User: The target is a LytTR family transcriptional regulator from Filimonas effusa.

Target sequence: MSCFIFNRNKLIRIPMKDIVLIKAAGPFTNIYTVNGEKYPTNLTLKEFEEILGDKEFCRVHRSSIIALPRIQSIEARVVDLGDRQVAVSRTYYPLLLSKIDKFFKVKTKKKKK

Starting antibody Fv, numbered sequentially along each chain: VH: QVQLQESGPGLVAPSQSLSITCTVSGFSLSDYFMNWVRQPPGKGLEWLGMISKNGSTTYNSALKSRLSISKDNSKSQVFLKMNSLHTDDTARYYCAREENAFSLYWGQGTTLTVSS VL: DIVLTQSPASLSASVGETVTITCRASGNIDDPLAWYQQKQGKSPQLLVYYADELEDGVPSRFSGSGSGTQYSLKINSLQPDDFGSYYCQHIEDNTVTFGGGTKLEIK

The two are predicted to dock like this:
Amino acid sequence: MSCFIFNRNKLIRIPMKDIVLIKAAGPFTNIYTVNGEKYPTNLTLKEFEEILGDKEFCRVHRSSIIALPRIQSIEARVVDLGDRQVAVSRTYYPLLLSKIDKFFKVKTKKKKK
Amino acid sequence: QVQLQESGPGLVAPSQSLSITCTVSGFSLSDYFMNWVRQPPGKGLEWLGMISKNGSTTYNSALKSRLSISKDNSKSQVFLKMNSLHTDDTARYYCAREENAFSLYWGQGTTLTVSS
Amino acid sequence: DIVLTQSPASLSASVGETVTITCRASGNIDDPLAWYQQKQGKSPQLLVYYADELEDGVPSRFSGSGSGTQYSLKINSLQPDDFGSYYCQHIEDNTVTFGGGTKLEIK
Repeated sequence: MSCFIFNRNKLIRIPMKDIVLIKAAGPFTNIYTVNGEKYPTNLTLKEFEEILGDKEFCRVHRSSIIALPRIQSIEARVVDLGDRQVAVSRTYYPLLLSKIDKFFKVKTKKKKK
Repeated sequence: QVQLQESGPGLVAPSQSLSITCTVSGFSLSDYFMNWVRQPPGKGLEWLGMISKNGSTTYNSALKSRLSISKDNSKSQVFLKMNSLHTDDTARYYCAREENAFSLYWGQGTTLTVSS
Repeated sequence: DIVLTQSPASLSASVGETVTITCRASGNIDDPLAWYQQKQGKSPQLLVYYADELEDGVPSRFSGSGSGTQYSLKINSLQPDDFGSYYCQHIEDNTVTFGGGTKLEIK
């Protein structure tokens, strides 16, 4: 499956399997791919959530959506995507954990207030 | 026990090049992002660049044209190279391991003086 | 391109006082703000990560708080060992940013 973005007066094909991270950056939202390429778009993260759905992508931060198949590890609310690491906000961490298959019980860390 | 040890030339003339080595022990460079940071005497911290666990690099945009970061996983070494030195490059140079939650674990640093 | 602005740049206080150091981000950031203490001649040492989580071994009189663009480090009941410089730090897009620093001096 592929998505097309509009960039510099042309449509550019981006295979969804190549997407690693979608990140808000001021007025733009950037798509980062496996080859390290960055594609600016004028869509919001909410619009990306609606387009991509929640089977292979997960919102993890007010500014970030990650591709679930690209997760290499998760530690202390940090997702390792290979050449990038992404913070997972406290609000989104339970959602992320619910989206991954686990062969263990999740041990939650309690916060003071 | 995690250890980061920077070593470099100490004193270099202007217009020449710098090479600093960070030798690490207690962990594998293939598992961690590594950063270089410098601090001029009496001044604040300035990030220079990073090398990911997979070898890709990102540099401070103001210094990018003069910087090169590389590593050798088998020797447990990270390298900082900087060209076209001037006296403003006098500083203590640190390597730092990126920790969980986007914090840094610092080496002891090594001092570079750029003087004619 | 997040810029961190620390204030004050320098601060004089007496042992036993409570002080607050601030770090303002040029745009919204979530969680990944860290605070460091640097004593003269030494490497920076981590105090707080994720804005409000205390590093193991750091005295409980230190606390971090904040969200969005405004972050603070509070030091209750200053001790002689607390004097030095303090830096905030953020990492985003494989880029590390430091605040300009706050020098805390005894008076």

Model: All structures and binding changes here are computed predictions of each variant's interface, not measurements.

User: VH F102 packs against target V78 and Q85 through A87, and VL D93 against K23. Is VH F102W with VL D93Y likely to harm binding?

Model: Yes, likely harmful. No reliable bound arrangement emerges, so neither mutation can be singled out. The starting design remains the parent.

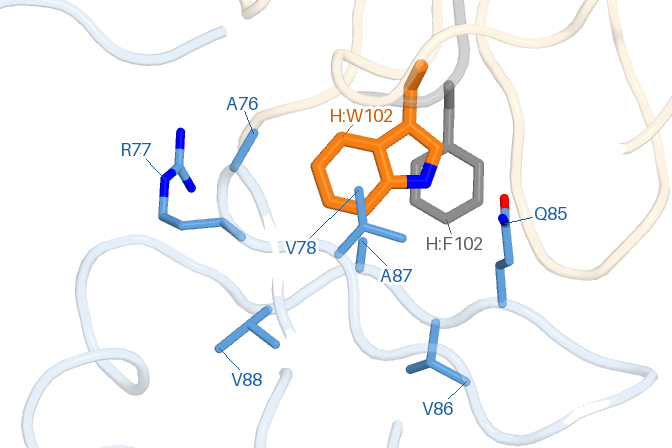
VH F102W near target V78, Q85 and A87, with old side chains gray, new ones orange and target residues blue. In every panel, a dashed line is a polar contact in that particular model; the text counts only contacts that most of the models share.

User: VL Y50 hydrogen-bonds to the target backbone at A76 and R77. Judge VL Y50F: does predicted binding drop?

Model: No, it holds about steady. F50 rests against target R77 and V78, suggesting the hydroxyl is dispensable. The parent stays.

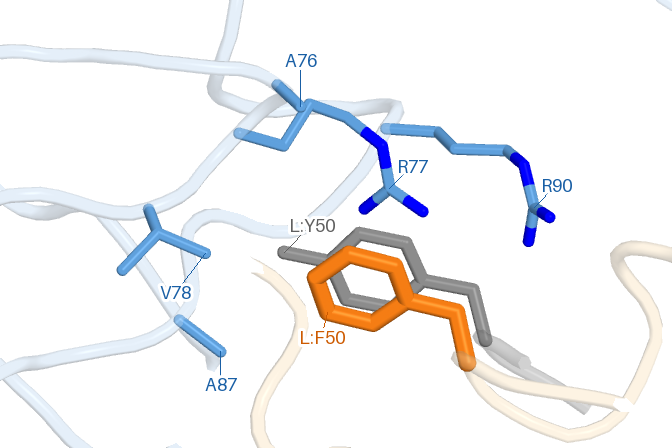
VL Y50F near target A76, R77 and V78.

User: VH F33 lies against target D83, R84 and Q85. How does VH F33Y compare with the parent?

Model: It is predicted to outperform it and becomes the new parent. Y33 keeps that packing and hydrogen-bonds to target D80 and the G82 and R84 backbone. Its hydroxyl probably anchors this polar loop.

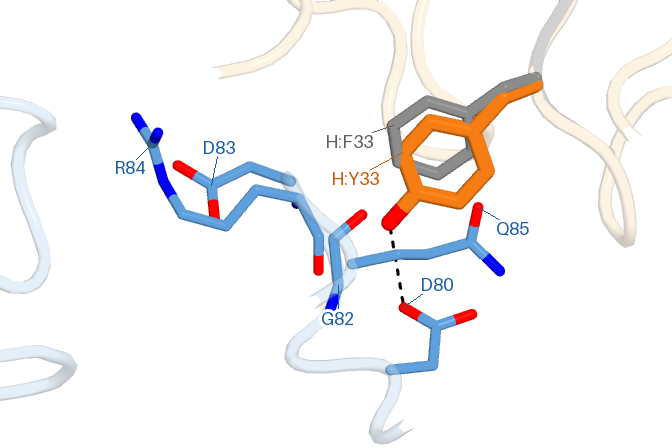
VH F33Y near target D80, G82 and R84.

User: VH E98 grazes target Q85, and VH N100 hydrogen-bonds to E75. Rate VH E98R/N100R for binding.

Model: Beneficial, most likely, and both carry forward. R98 hydrogen-bonds to target Q85, while R100 meets A76. Added positive charge may suit the acidic E75 and D80, although neither arginine forms a salt bridge.

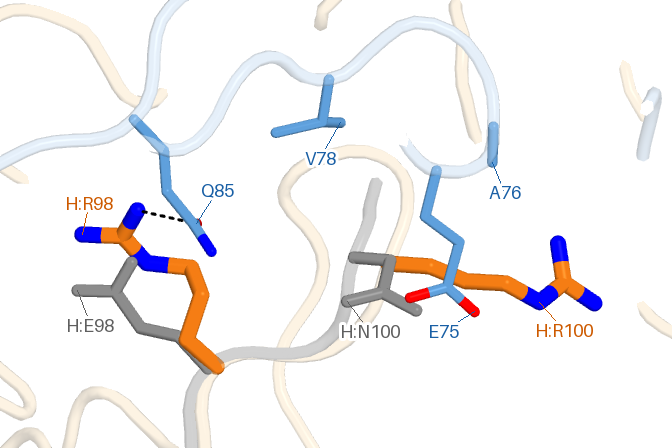
VH E98R/N100R near target E75, A76 and Q85.

User: VL P32 sits against target A87. Is VL P32T likely to be harmful?

Model: No, likely neutral, so the parent stays. T32 only brushes target A87. VL D30 gains a hydrogen bond to H61 while VL D31 loses its R77 salt bridge, perhaps an even trade.

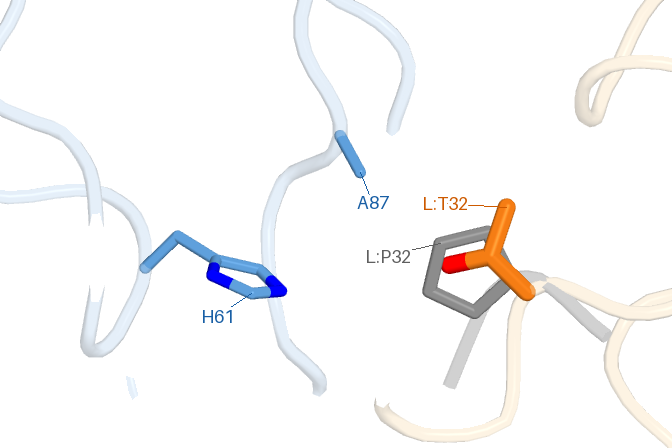
VL P32T near target H61 and A87.

User: VH Y33 bonds to target D80, and VL N94 to the D83 backbone. Judge VH Y33F with VL N94S: does predicted binding drop?

Model: Yes, it drops. F33 only packs, and S94 makes no lasting contact. Either loss of hydrogen bonding could be responsible.

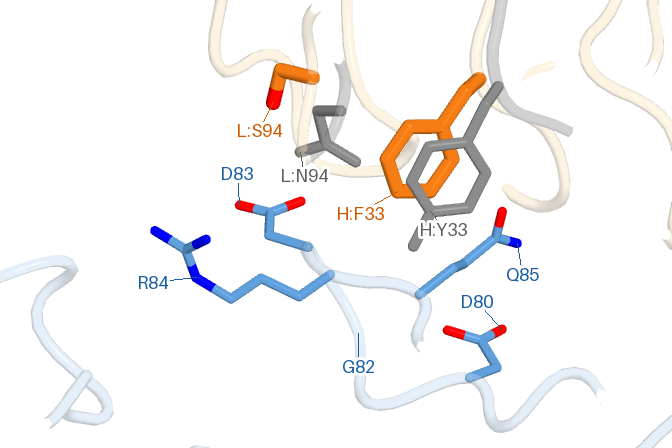
VH Y33F and VL N94S near target D80, D83 and R84.

User: VL N94 also leans on target R84. How does VL N94D alone compare?

Model: It is predicted to fall short of the parent. D94 still meets target R84, but its hydrogen bond moves from the D83 backbone to that of Q85. A carboxylate may sit poorly near the acidic D83.

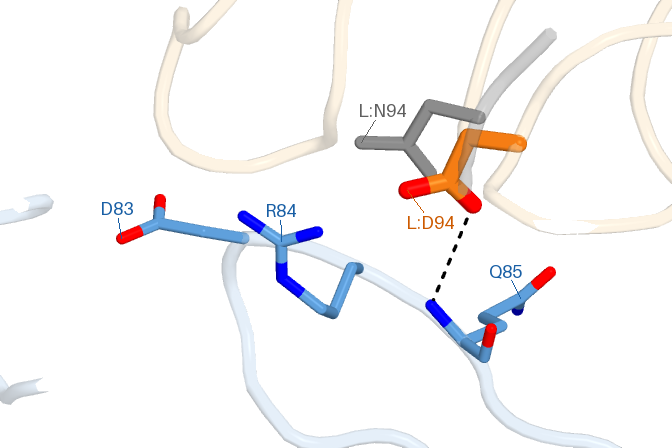
VL N94D near target D83, R84 and Q85.

User: VH F102 covers target V78 and Q85 through A87, while VL I91 has no stable contact. Rate VH F102L with VL I91Y.

Model: Beneficial, most likely, giving a new parent. L102 retains target V78, Q85 and A87, and Y91 packs against Q85 and hydrogen-bonds to its backbone. The smaller leucine may leave room for tyrosine, though this step cannot separate them.

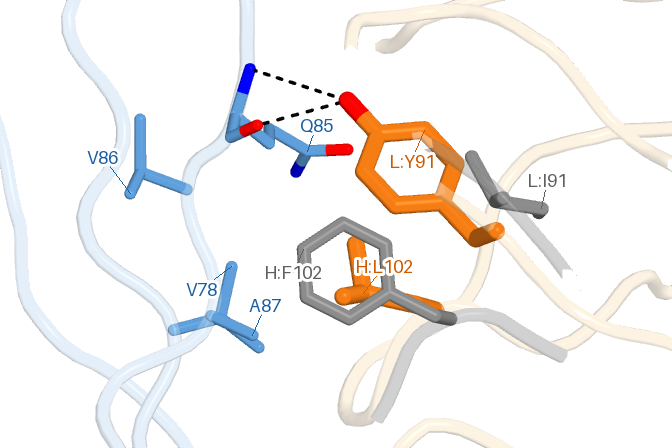
VH F102L and VL I91Y near target V78, Q85 and A87.

User: VH Y33 holds the target's D80 loop, R98 skims Q85, and R100 meets E75 and A76. Is VH Y33F/R98D/R100N likely to be harmful?

Model: Yes, likely very harmful. D98 and N100 hydrogen-bond to target Q85 and E75, but Y33's bonds vanish and VH L102 loses its packing. Those losses, along with the more negative charge, plausibly outweigh the gains.

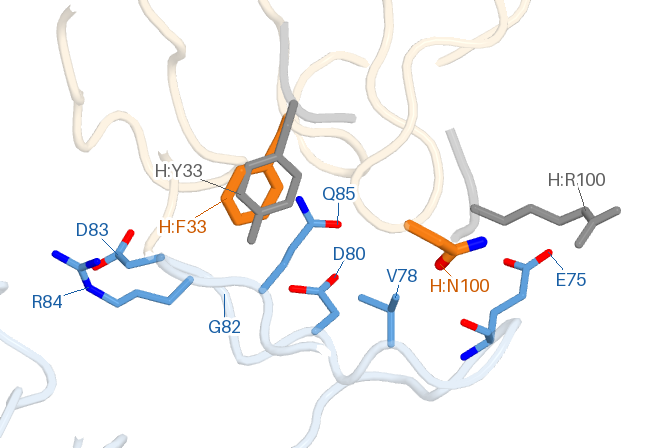
VH Y33F/R100N near target E75, V78 and D80.

User: VH Y32 has no steady contact, VH S56 grazes target D83, and VL P32 grazes A87. Judge VH Y32K/S56A with VL P32T: does predicted binding drop?

Model: No, it climbs, and all three join the parent. A56 packs against target D83, which regains hydrogen bonds from VH S52 and N54. K32 makes no steady contact and T32 hardly any. A better seated D83 may explain the gain, but no single mutation can be credited.

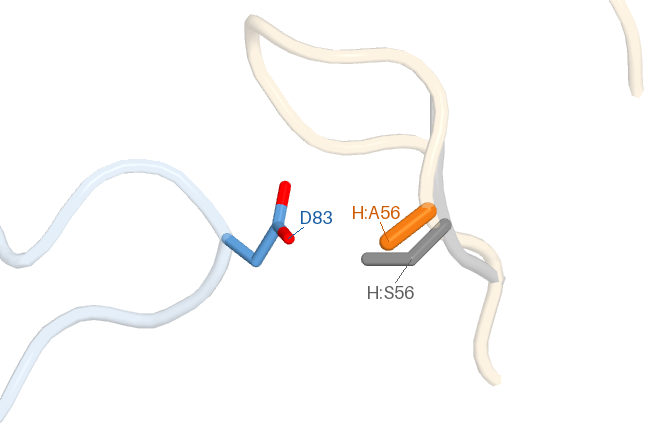
VH S56A near target D83.

User: VH Y33 engages the target's D80 loop, and VH L102 covers V78, Q85 and A87. How does VH Y33Q/L102F compare?

Model: It is predicted to fall far short, with no dependable bound structure. Losing the ring at 33 or crowding VL Y91 with phenylalanine could contribute, but there are no contacts to confirm either.

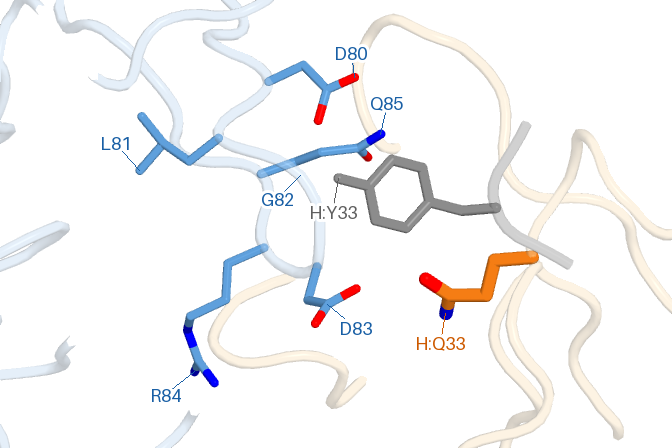
VH Y33Q near target D80 through Q85.

User: VH R98 rests on target Q85. VL D93 touches target K23, hydrogen-bonds to target Y32 and forms a salt bridge with R84. Rate VH R98Y with VL D93R.

Model: Very harmful, most likely. Y98 scarcely reaches target Q85. R93 bonds to the A24 backbone but loses the Y32 and R84 links. Positive charge between target K23 and R84 is a plausible problem.

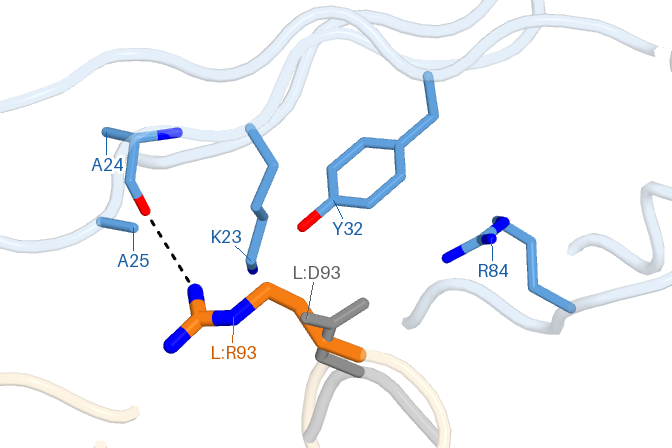
VL D93R near target K23, A24, Y32 and R84.

User: VH S52 hydrogen-bonds to target D83, and VL N28 lies against R62. Is VH S52H with VL N28W likely to be harmful?

Model: Yes, likely very harmful. W28 still meets target R62, and H52 bonds to the G82 backbone, but VH Y33 loses its bonds to D80 and G82. The bulkier histidine may displace it.

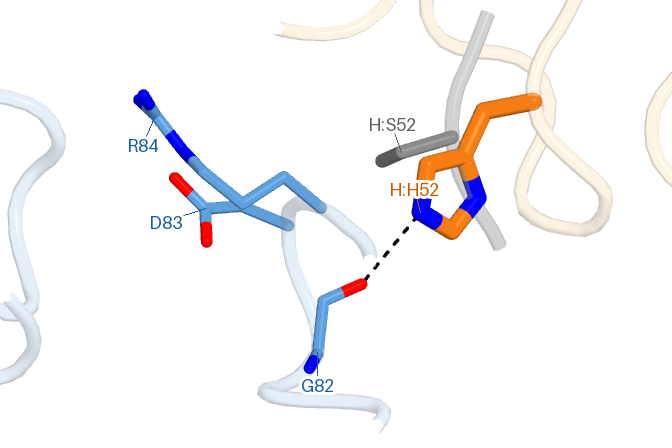
VH S52H near target G82, D83 and R84.

User: VL Y91 packs against target Q85 and bonds to its backbone. Judge VL Y91G: does predicted binding drop?

Model: Yes, it drops. G91 has no lasting contact, and VH L102 slips off target A87. This lone mutation suggests that tyrosine both grips Q85 and supports neighboring packing.

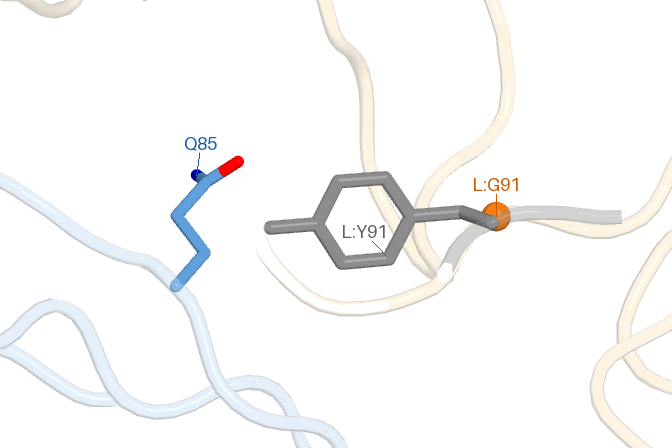
VL Y91G near target Q85.

User: VL N28 meets target R62, Y91 meets Q85, and N94 bonds to the D83 backbone. How does VL N28D/Y91S/N94Y compare?

Model: It is predicted to fall far short. D28 gains a salt bridge with target R62 and Y94 hydrogen-bonds to R84, but S91 loses Q85 and the D83 backbone bond disappears. The new bonds apparently cannot compensate.

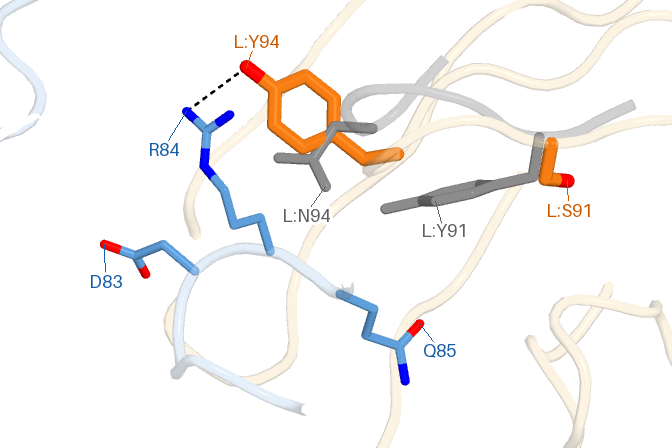
VL Y91S/N94Y near target D83, R84 and Q85.

User: VH Y33 and VL Y91 both contact target Q85, with Y33 also bonding to D80. Rate VH Y33F with VL Y91G.

Model: Very harmful, most likely. F33 packs without hydrogen bonds, and G91 loses contact. The predicted drop exceeds that of Y91G alone, again pointing to Y33's hydroxyl.

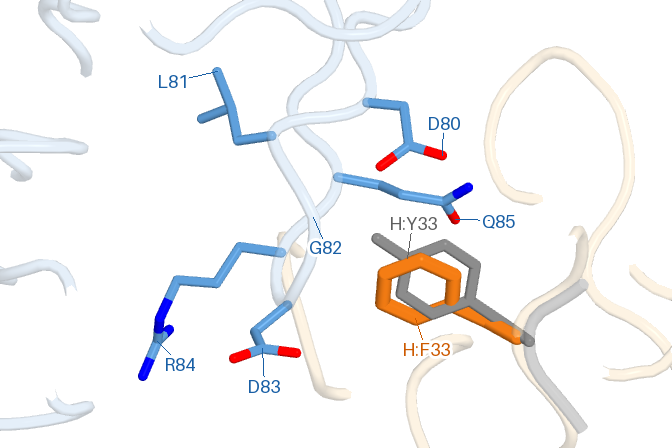
VH Y33F near target D80 through Q85.

User: VH N54 hydrogen-bonds to target G82 and D83, while VL D93 contacts target K23, Y32 and R84. Is VH N54Q with VL D93Y likely to be harmful?

Model: Yes, likely harmful. Q54 merely rests on target G82. Y93 packs against target Y32 and hydrogen-bonds to R84, but the salt bridge is gone. Either the longer amide or the lost charge could matter.

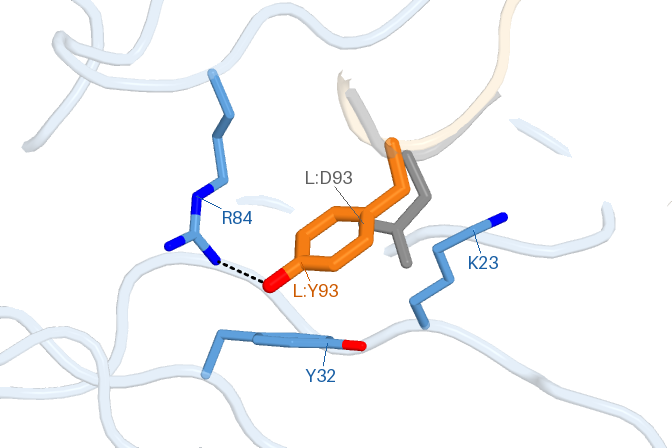
VL D93Y near target K23, Y32 and R84.

User: VH Y33 spans target D80 to Q85, and VL Y91 bonds to the Q85 backbone. Judge VH Y33S with VL Y91R: does predicted binding drop?

Model: Yes, it drops sharply. R91 hydrogen-bonds to target Q85, but S33 hardly reaches the target. Serine is probably too short to place its hydroxyl where tyrosine does.

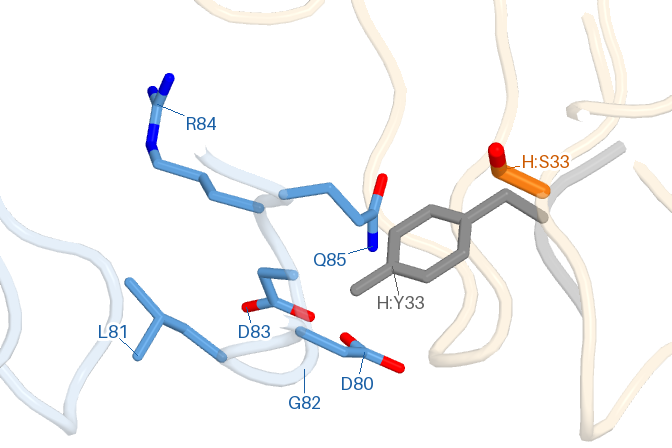
VH Y33S near target D80 through Q85.

User: Which design is best overall, and what does this target want?

Model: The parent from step ten, carrying VH Y32K/F33Y/S56A/E98R/N100R/F102L and VL P32T/I91Y. It is predicted to bind far better than the start, with a confidently modelled interface.

Final sequence: VH: QVQLQESGPGLVAPSQSLSITCTVSGFSLSDKYMNWVRQPPGKGLEWLGMISKNGATTYNSALKSRLSISKDNSKSQVFLKMNSLHTDDTARYYCARRERALSLYWGQGTTLTVSS VL: DIVLTQSPASLSASVGETVTITCRASGNIDDTLAWYQQKQGKSPQLLVYYADELEDGVPSRFSGSGSGTQYSLKINSLQPDDFGSYYCQHYEDNTVTFGGGTKLEIK

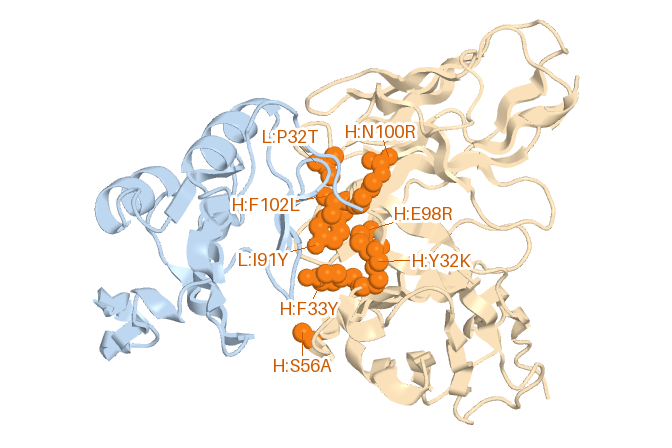
The whole final complex, with the target pale blue, the binder pale orange and changed side chains as orange spheres.

The predictions favor a close, hydrogen-bonded grip on target D80 through Q85. Tyrosines at VH 33 and VL 91 have the clearest support, each tested alone. Compact residues surround target D83: serine at VH 52, asparagine at VH 54 and VL 94, and alanine at VH 56. Leucine at VH 102 covers V78 and A87, and arginines at VH 98 and 100 are favored as a pair, although evidence for these comes from combined mutations.

Acidic VL residues match the target's basic ones: D30 with R62, D31 with R77 and R90, D52 and E53 with R90, E92 with K23, and D93 with R84. VL 50 tolerates phenylalanine.

The predictions argue against removing either key tyrosine or placing aspartate at VL 94. Less certainly, they disfavor extra bulk at VH 52, 54 and 102, and losing the negative charge at VL 93.